How does a small protein grip a surface that mixes greasy patches with polar and charged groups? It has to cover the former while supplying partners for the latter. The site here, on the ribosomal processing cysteine protease Prp from Alicyclobacillus, is largely helical, with alanines among aromatic, amide and acidic side chains.

Target sequence: MIRFTVCQSGDNILEFTVTGHSGYGEAGTDIVCAGVSALVYNAVNSCEALLGIELDASDTKDRLYCQVPRAYRSDANVQLLLHSLQFGIEQMAESYPKHVKVKYRQEME

The first baseline is a 67-residue minibinder that meets the site with two helices: SNVSEEDREFYRALFRLQAPWVARDKRVARELIEEGSEESLARAERILHRLEFEIDLLEFIASRIAQ

Predicted complex (target, then binder):
Amino acid sequence: MIRFTVCQSGDNILEFTVTGHSGYGEAGTDIVCAGVSALVYNAVNSCEALLGIELDASDTKDRLYCQVPRAYRSDANVQLLLHSLQFGIEQMAESYPKHVKVKYRQEME
Amino acid sequence: SNVSEEDREFYRALFRLQAPWVARDKRVARELIEEGSEESLARAERILHRLEFEIDLLEFIASRIAQ
């Protein structure tokens, strides 16, 4: 089970967490896990390569945590790339609901 | 645990997406280490840490293609 948790303030994605992104164990789950992981790295790397903006990311065996630096949290290009990631993972969750879950949280409180 | 040809083609697509990012992160980390400022070295350390996981993913994809 891959879980993608997104924390937002209004329409701005502030941070996200992925669990299960490096657990490549079970057949049907392993291809979906590889796909989500590749999408996440594509988004993180695209921010650096295309925008020159390093997201604050930390990886462990079980968890990837990523937050947008305060200076760029309203940057339209960062937000477009992160919403593209979210959209892609939402499409995967629709196709693989037993393997991918998406959770949303609002930071305004 | 044989991989279907359809799944193998999908893994090949993932490899093509991921392999260039791994190569780029290696190059960027090397350049930051050569630059040598405290800030560049700290960023290089973060990239090298991420690279460990990116390589694990790439190796896993490669193993599924080979099956």

All structures and binding effects here are computed, and none has been tested experimentally. Mutations are always in the binder.

Consider E6K, in helix 1. Does it raise, lower or preserve predicted binding? It raises it, and this variant becomes the baseline. Neither glutamate nor lysine makes a steady target contact, although the binder's Leu17 now packs against the target's Ala38. Reduced repulsion from an acidic site might help, but the contacts do not settle the cause.

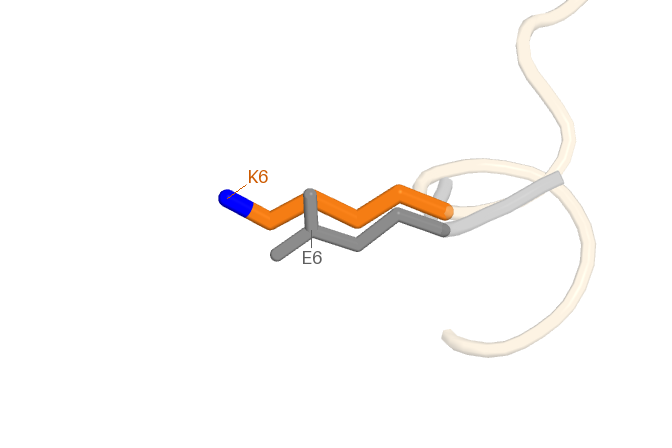
E6K, with no target residue close enough to draw; close-ups show old side chains in gray, new ones in orange and target residues in blue. Only one of the repeated predictions is pictured each time, with dashes for its possible hydrogen bonds; the text goes by what most predictions agree on, which may be fewer bonds.

Would E54Y with F60I, both in helix 2, make a better or worse binder? A far worse one in the prediction, with no reliable pose. In the baseline, the binder's Glu54 lies against the target's Tyr41 and hydrogen-bonds to its Asn45, while Phe60 covers the target's Tyr24 and Asp30. Either replacement could be responsible.

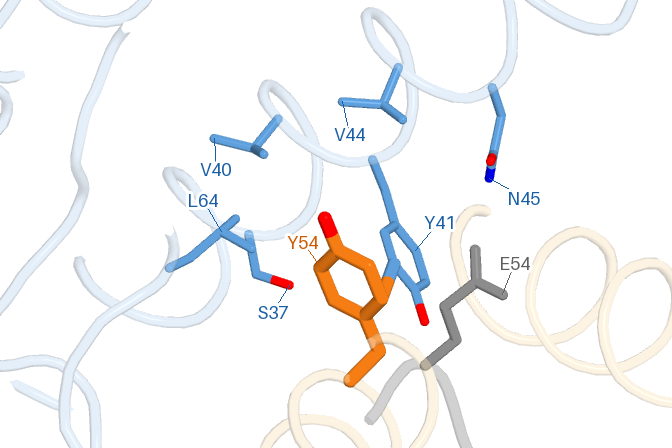
E54Y near the target's Tyr41, Val44 and Asn45.

Does D25Y with E54A strengthen the hold? No, predicted binding is far weaker, and the binder cannot be placed confidently. Replacing Asp25 in helix 1 removes a like charge near the target's Glu48, but adds bulk, while alanine at 54 cannot hydrogen-bond to the target's Asn45 through its side chain.

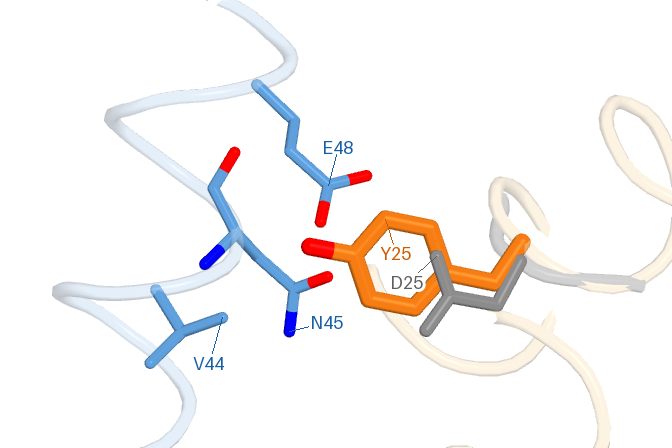
D25Y overlaid on the baseline pose, near the target's Val44, Asn45 and Glu48.

Is R24V with R64K bad news for binding? No, predicted binding rises, and both mutations enter the baseline. In helix 1, Val24 gives up arginine's contact with the target's Ala49. In helix 2, Lys64 keeps the salt bridge to the target's Asp30 and also packs against it. That closer fit may help, though neither mutation is tested alone.

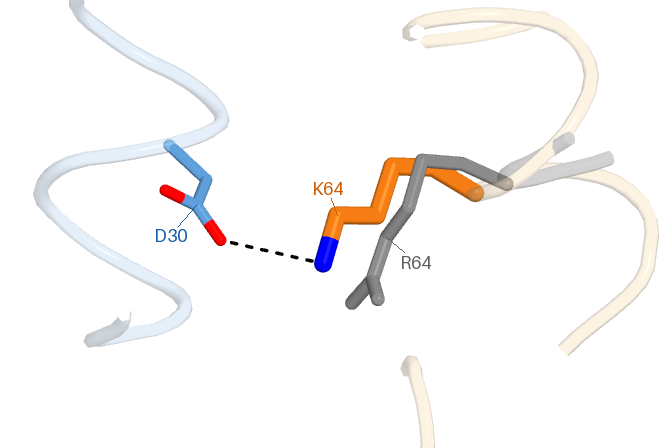
R64K beside the target's Asp30.

Consider F53Y, in helix 2. Does predicted binding rise, fall or hold? It roughly holds, so the baseline keeps phenylalanine. Both rings rest on the target's Asp59 and Thr60. Tyrosine adds a hydrogen bond to that aspartate's backbone, perhaps only repaying the cost of taking its hydroxyl out of water.

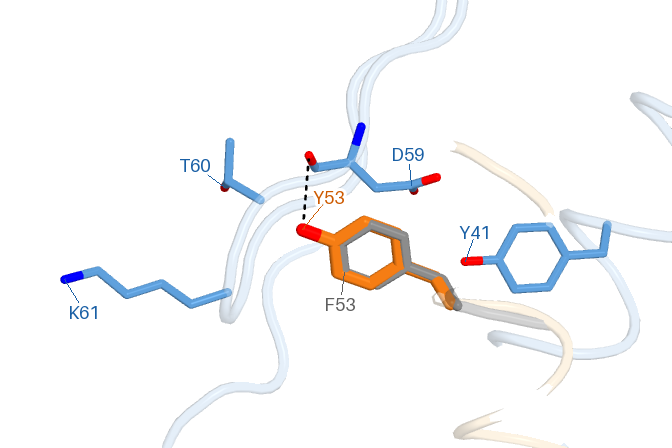
F53Y near the target's Tyr41, Asp59, Thr60 and Lys61.

Does L17Y, in helix 1, yield a better or worse binder? A far worse one, by prediction. Tyrosine keeps leucine's packing on the target's Ala38 and Asn42 and even hydrogen-bonds to the latter. These contacts do not explain the drop; the ring may be too bulky here.

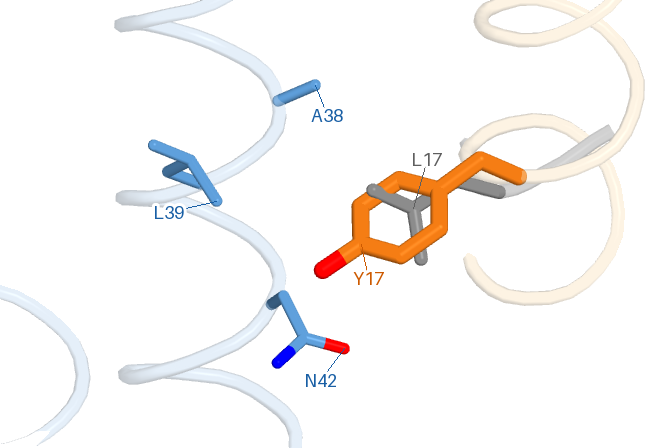
L17Y near the target's Ala38, Leu39 and Asn42.

Does L14V with E54G tighten the grip? No, the modeled grip is much weaker. Leu14 in helix 1 covers the target's Ala34 and Gly35, which the shorter valine only grazes. Gly54 loses the hydrogen bond to the target's Asn45 and may destabilize its own helix. Other contacts shift too, with the binder's Phe53 leaving the target's Asp59 and Thr60 for Ser37.

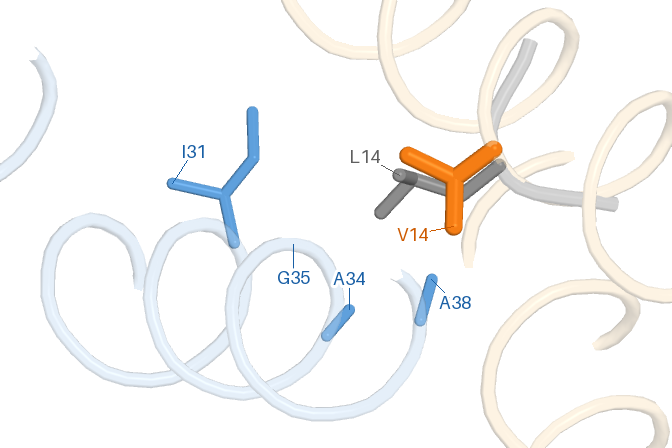
L14V near the target's Ile31, Ala34, Gly35 and Ala38.

Is R43I, in helix 2, bad news? Yes, predicted binding falls sharply and no dependable pose emerges. Arg43 forms a salt bridge with the target's Glu48 and packs on the target's Glu54. Short, nonpolar isoleucine presumably offers this acidic pair too little.

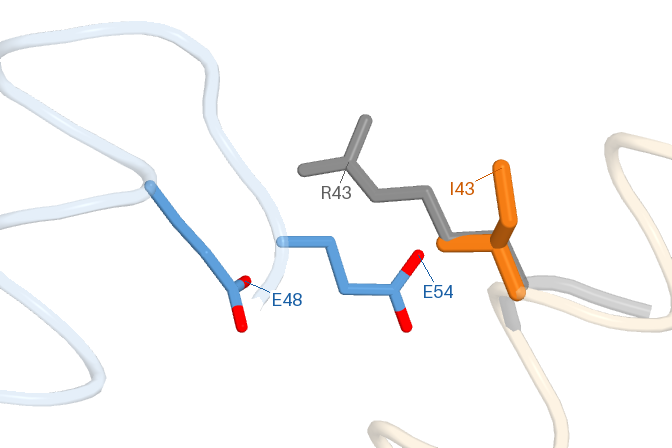
R43I overlaid on the baseline pose, near the target's Glu48 and Glu54.

Consider Y11R with E54Q. Is binding raised, lowered or preserved? It is predicted to be lowered. In helix 1, Arg11 still packs on the target's Ile31 but loses tyrosine's hydrogen bond to that residue's backbone. Gln54 keeps glutamate's contacts, yet the binder's Arg50 loses its hydrogen bond to the target's Asn45, while Asp25 gains one. Either mutation could underlie the decline.

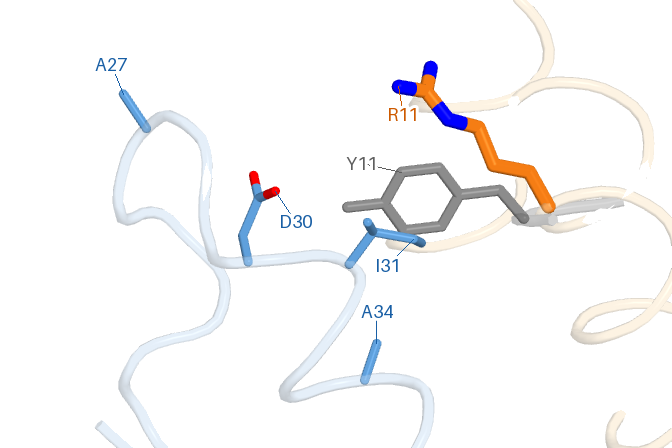
Y11R near the target's Ala27, Asp30, Ile31 and Ala34.

Would F53I with F60W leave a better or worse binder? A much worse one, as modeled. Ile53 trades the target's Thr60 for Tyr41, and Trp60 adds the target's Tyr24 to its contacts with Asp30 and Ala34. Between them, the binder's Leu57 loses the target's Ala38 and Tyr41, suggesting that helix 2 sits less snugly.

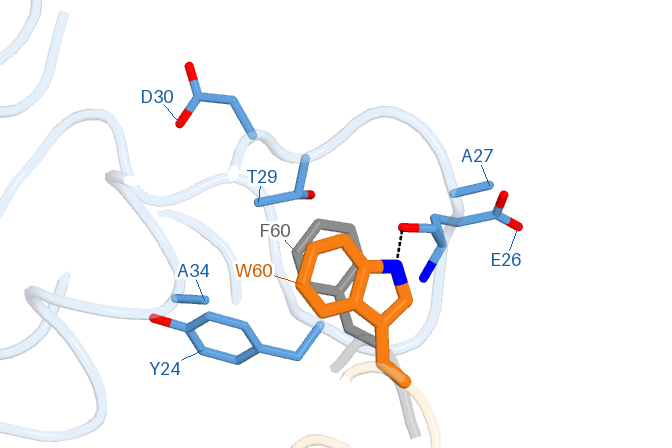
F60W near the target's Tyr24, Asp30 and Ala34.

Does R50F with F60I strengthen the hold? No, predicted binding is far weaker, with no trustworthy pose. Arg50 in helix 2 packs on the target's Tyr41 and Val44, hydrogen-bonds to Asn45 and pairs with Glu48. Phenylalanine cannot supply those polar interactions, and Ile60 also removes the ring covering the target's Asp30 and Ala34.

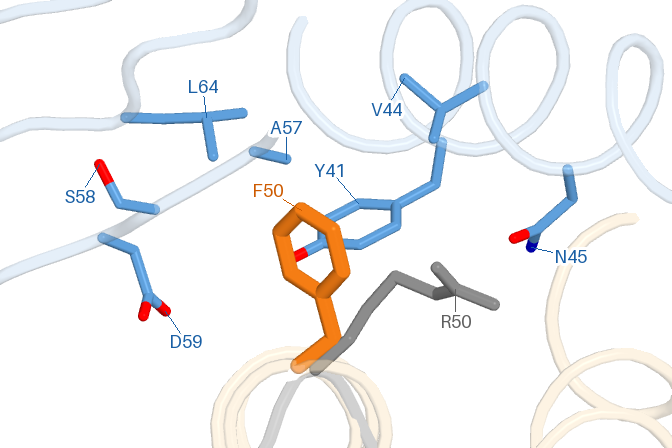
R50F near the target's Tyr41, Val44 and Asn45.

Is D7V with W21T, both in helix 1, bad news? Yes, predicted binding drops steeply and the pose becomes uncertain. Asp7 touches the target's Ile31, while Trp21 spans the target's Asn42, Asn45, Ser46 and Ala49 and hydrogen-bonds to Asn42. Losing that broad ring seems the likelier cause, but is not tested separately.

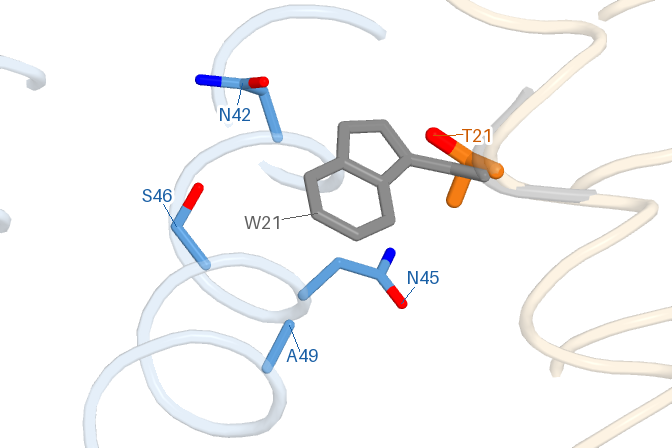
W21T overlaid on the baseline pose, near the target's Asn42, Asn45, Ser46 and Ala49.

Consider R46K with K64R, both in helix 2. Does binding rise, fall or hold? It falls a long way in the prediction, despite unchanged charge. Lys46 loses arginine's salt bridge to the target's Glu54, and Arg64 pairs with the target's Asp30 without packing on it. The binder's Arg43 and Arg50 also lose their links to the target's Glu48 and Asn45, respectively.

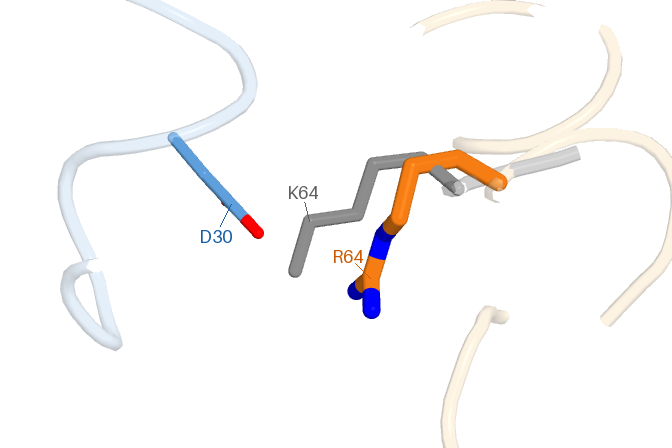
K64R beside the target's Asp30.

Does L57F, in helix 2, make a better or worse binder? A far worse one, computationally. Phenylalanine touches the target's Ala34, Ser37, Ala38 and Tyr41 just as leucine does. However, the binder's Leu14 loses the target's Gly35, and Leu17 loses Ala38 and Asn42, so the larger ring may push helix 1 away.

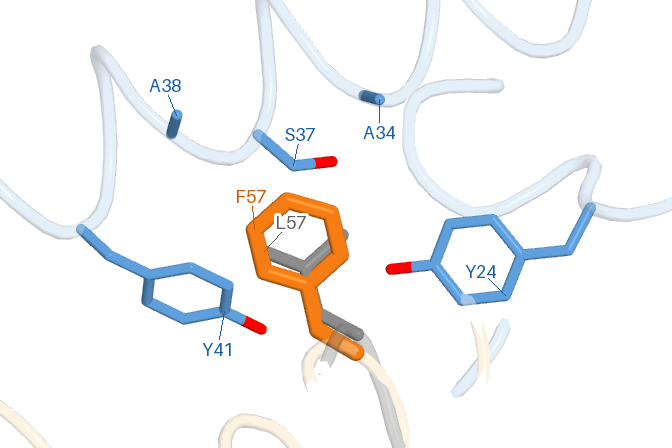
L57F near the target's Tyr24, Ala34, Ser37, Ala38 and Tyr41.

Does D25N with R43Y strengthen the hold? Yes, predicted binding improves, and both mutations join the baseline. Neutral Asn25 hydrogen-bonds to the target's Asn45, which aspartate only brushes. Tyr43 replaces the salt bridge to the target's Glu48 with a hydrogen bond and packs on both Glu48 and the target's Glu54. Credit cannot be divided, but position 43 apparently needs no positive charge in this pairing.

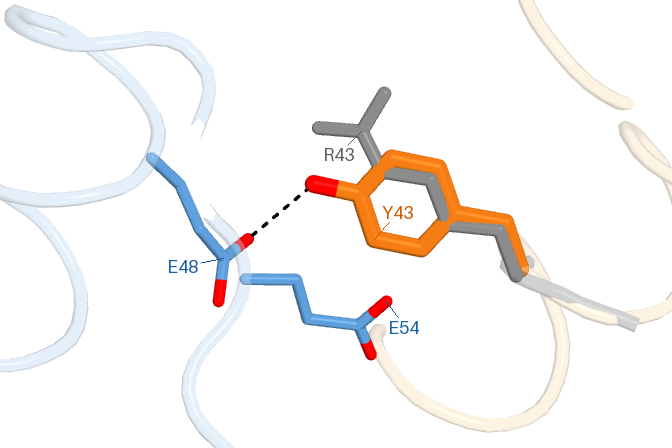
R43Y near the target's Glu48 and Glu54.

Is Y11L with E54M bad news? Yes, predicted binding suffers greatly. Leu11 still packs on the target's Ile31 and Met54 on its Tyr41, but the hydrogen bonds to the Ile31 backbone and Asn45 disappear. Greasy contact alone seems insufficient at one or both positions.

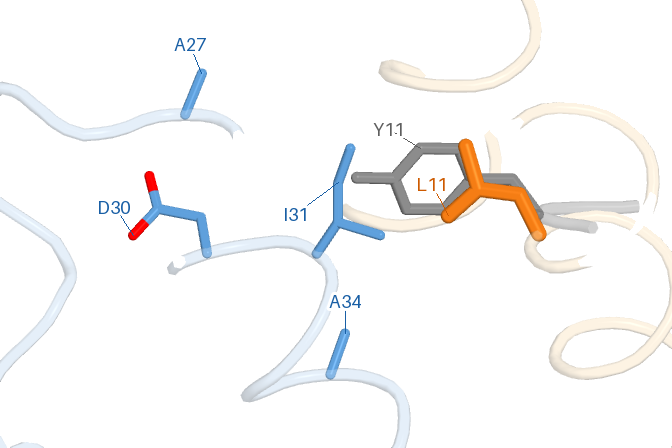
Y11L near the target's Ala27, Asp30, Ile31 and Ala34.

Consider L57I with F60N. Is binding raised, lowered or preserved? It is greatly lowered in the model. Ile57 keeps the target's Ser37 and Tyr41 but loses Ala34 and Ala38. Asn60 abandons the target's Tyr24, Asp30 and Ala34, scarcely reaching Gly28. Together they probably leave the alanine patch poorly covered.

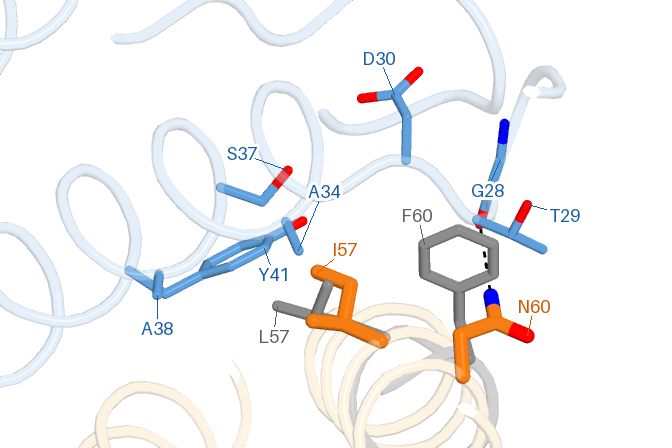
L57I and F60N near the target's Gly28, Asp30, Ala34, Ser37, Ala38 and Tyr41.

Would D7E with R46K give a better or worse binder? A far worse one is predicted. Glu7 still packs on the target's Ile31, and Lys46 keeps the salt bridge to the target's Glu54, so the contacts do not explain the loss. Both variants containing R46K fare poorly, which casts suspicion on it without isolating it.

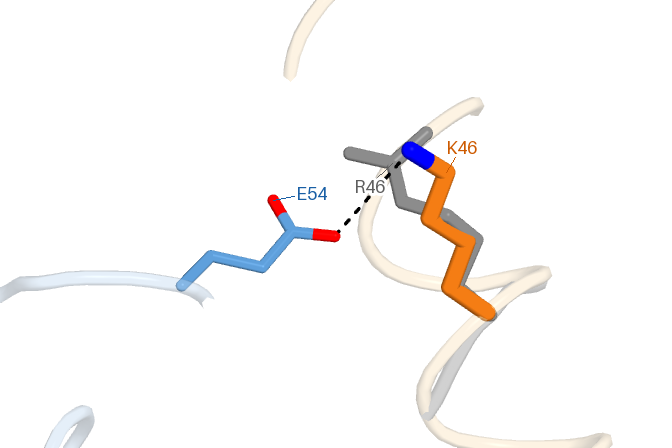
R46K beside the target's Glu54.

The best design carries E6K, R24V, D25N, R43Y and R64K. It has a confidently modeled interface and is predicted to bind far better than the start: SNVSEKDREFYRALFRLQAPWVAVNKRVARELIEEGSEESLAYAERILHRLEFEIDLLEFIASKIAQ

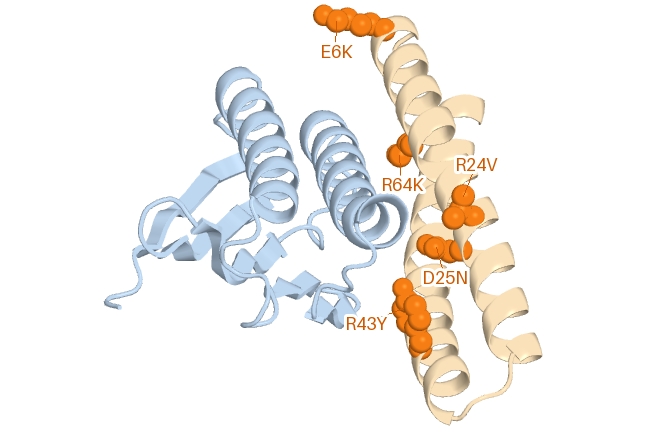
The final complex, with the target in pale blue, the binder in pale orange and side chains that differ from the start as orange spheres.

What does this target want from a binder? The predictions favor leucines at binder positions 14, 17 and 57, covering the target's Ala34, Gly35 and Ala38, with aromatics around them: Phe10 and Tyr11 at the target's Ile31, Trp21 at Asn42, phenylalanine or tyrosine at 53 by Asp59, and Phe60 at Asp30 and Ala34.

They also favor hydrogen bonds from the binder's Asn25, Arg50 and Glu54 to the target's Asn45. Among the target's acids, Glu48 is served by the binder's Tyr43 and Arg50, Glu54 by Arg46, and Asp30 by Lys64. Lysine at 6 is favored without any steady contact.

The clearest things to avoid, because they are tested singly, are tyrosine at 17, phenylalanine at 57 and isoleucine at 43. Paired mutations also argue, less directly, against shrinking Leu14 or Trp21 and replacing the binder's Tyr11, Arg46, Arg50, Glu54 or Phe60.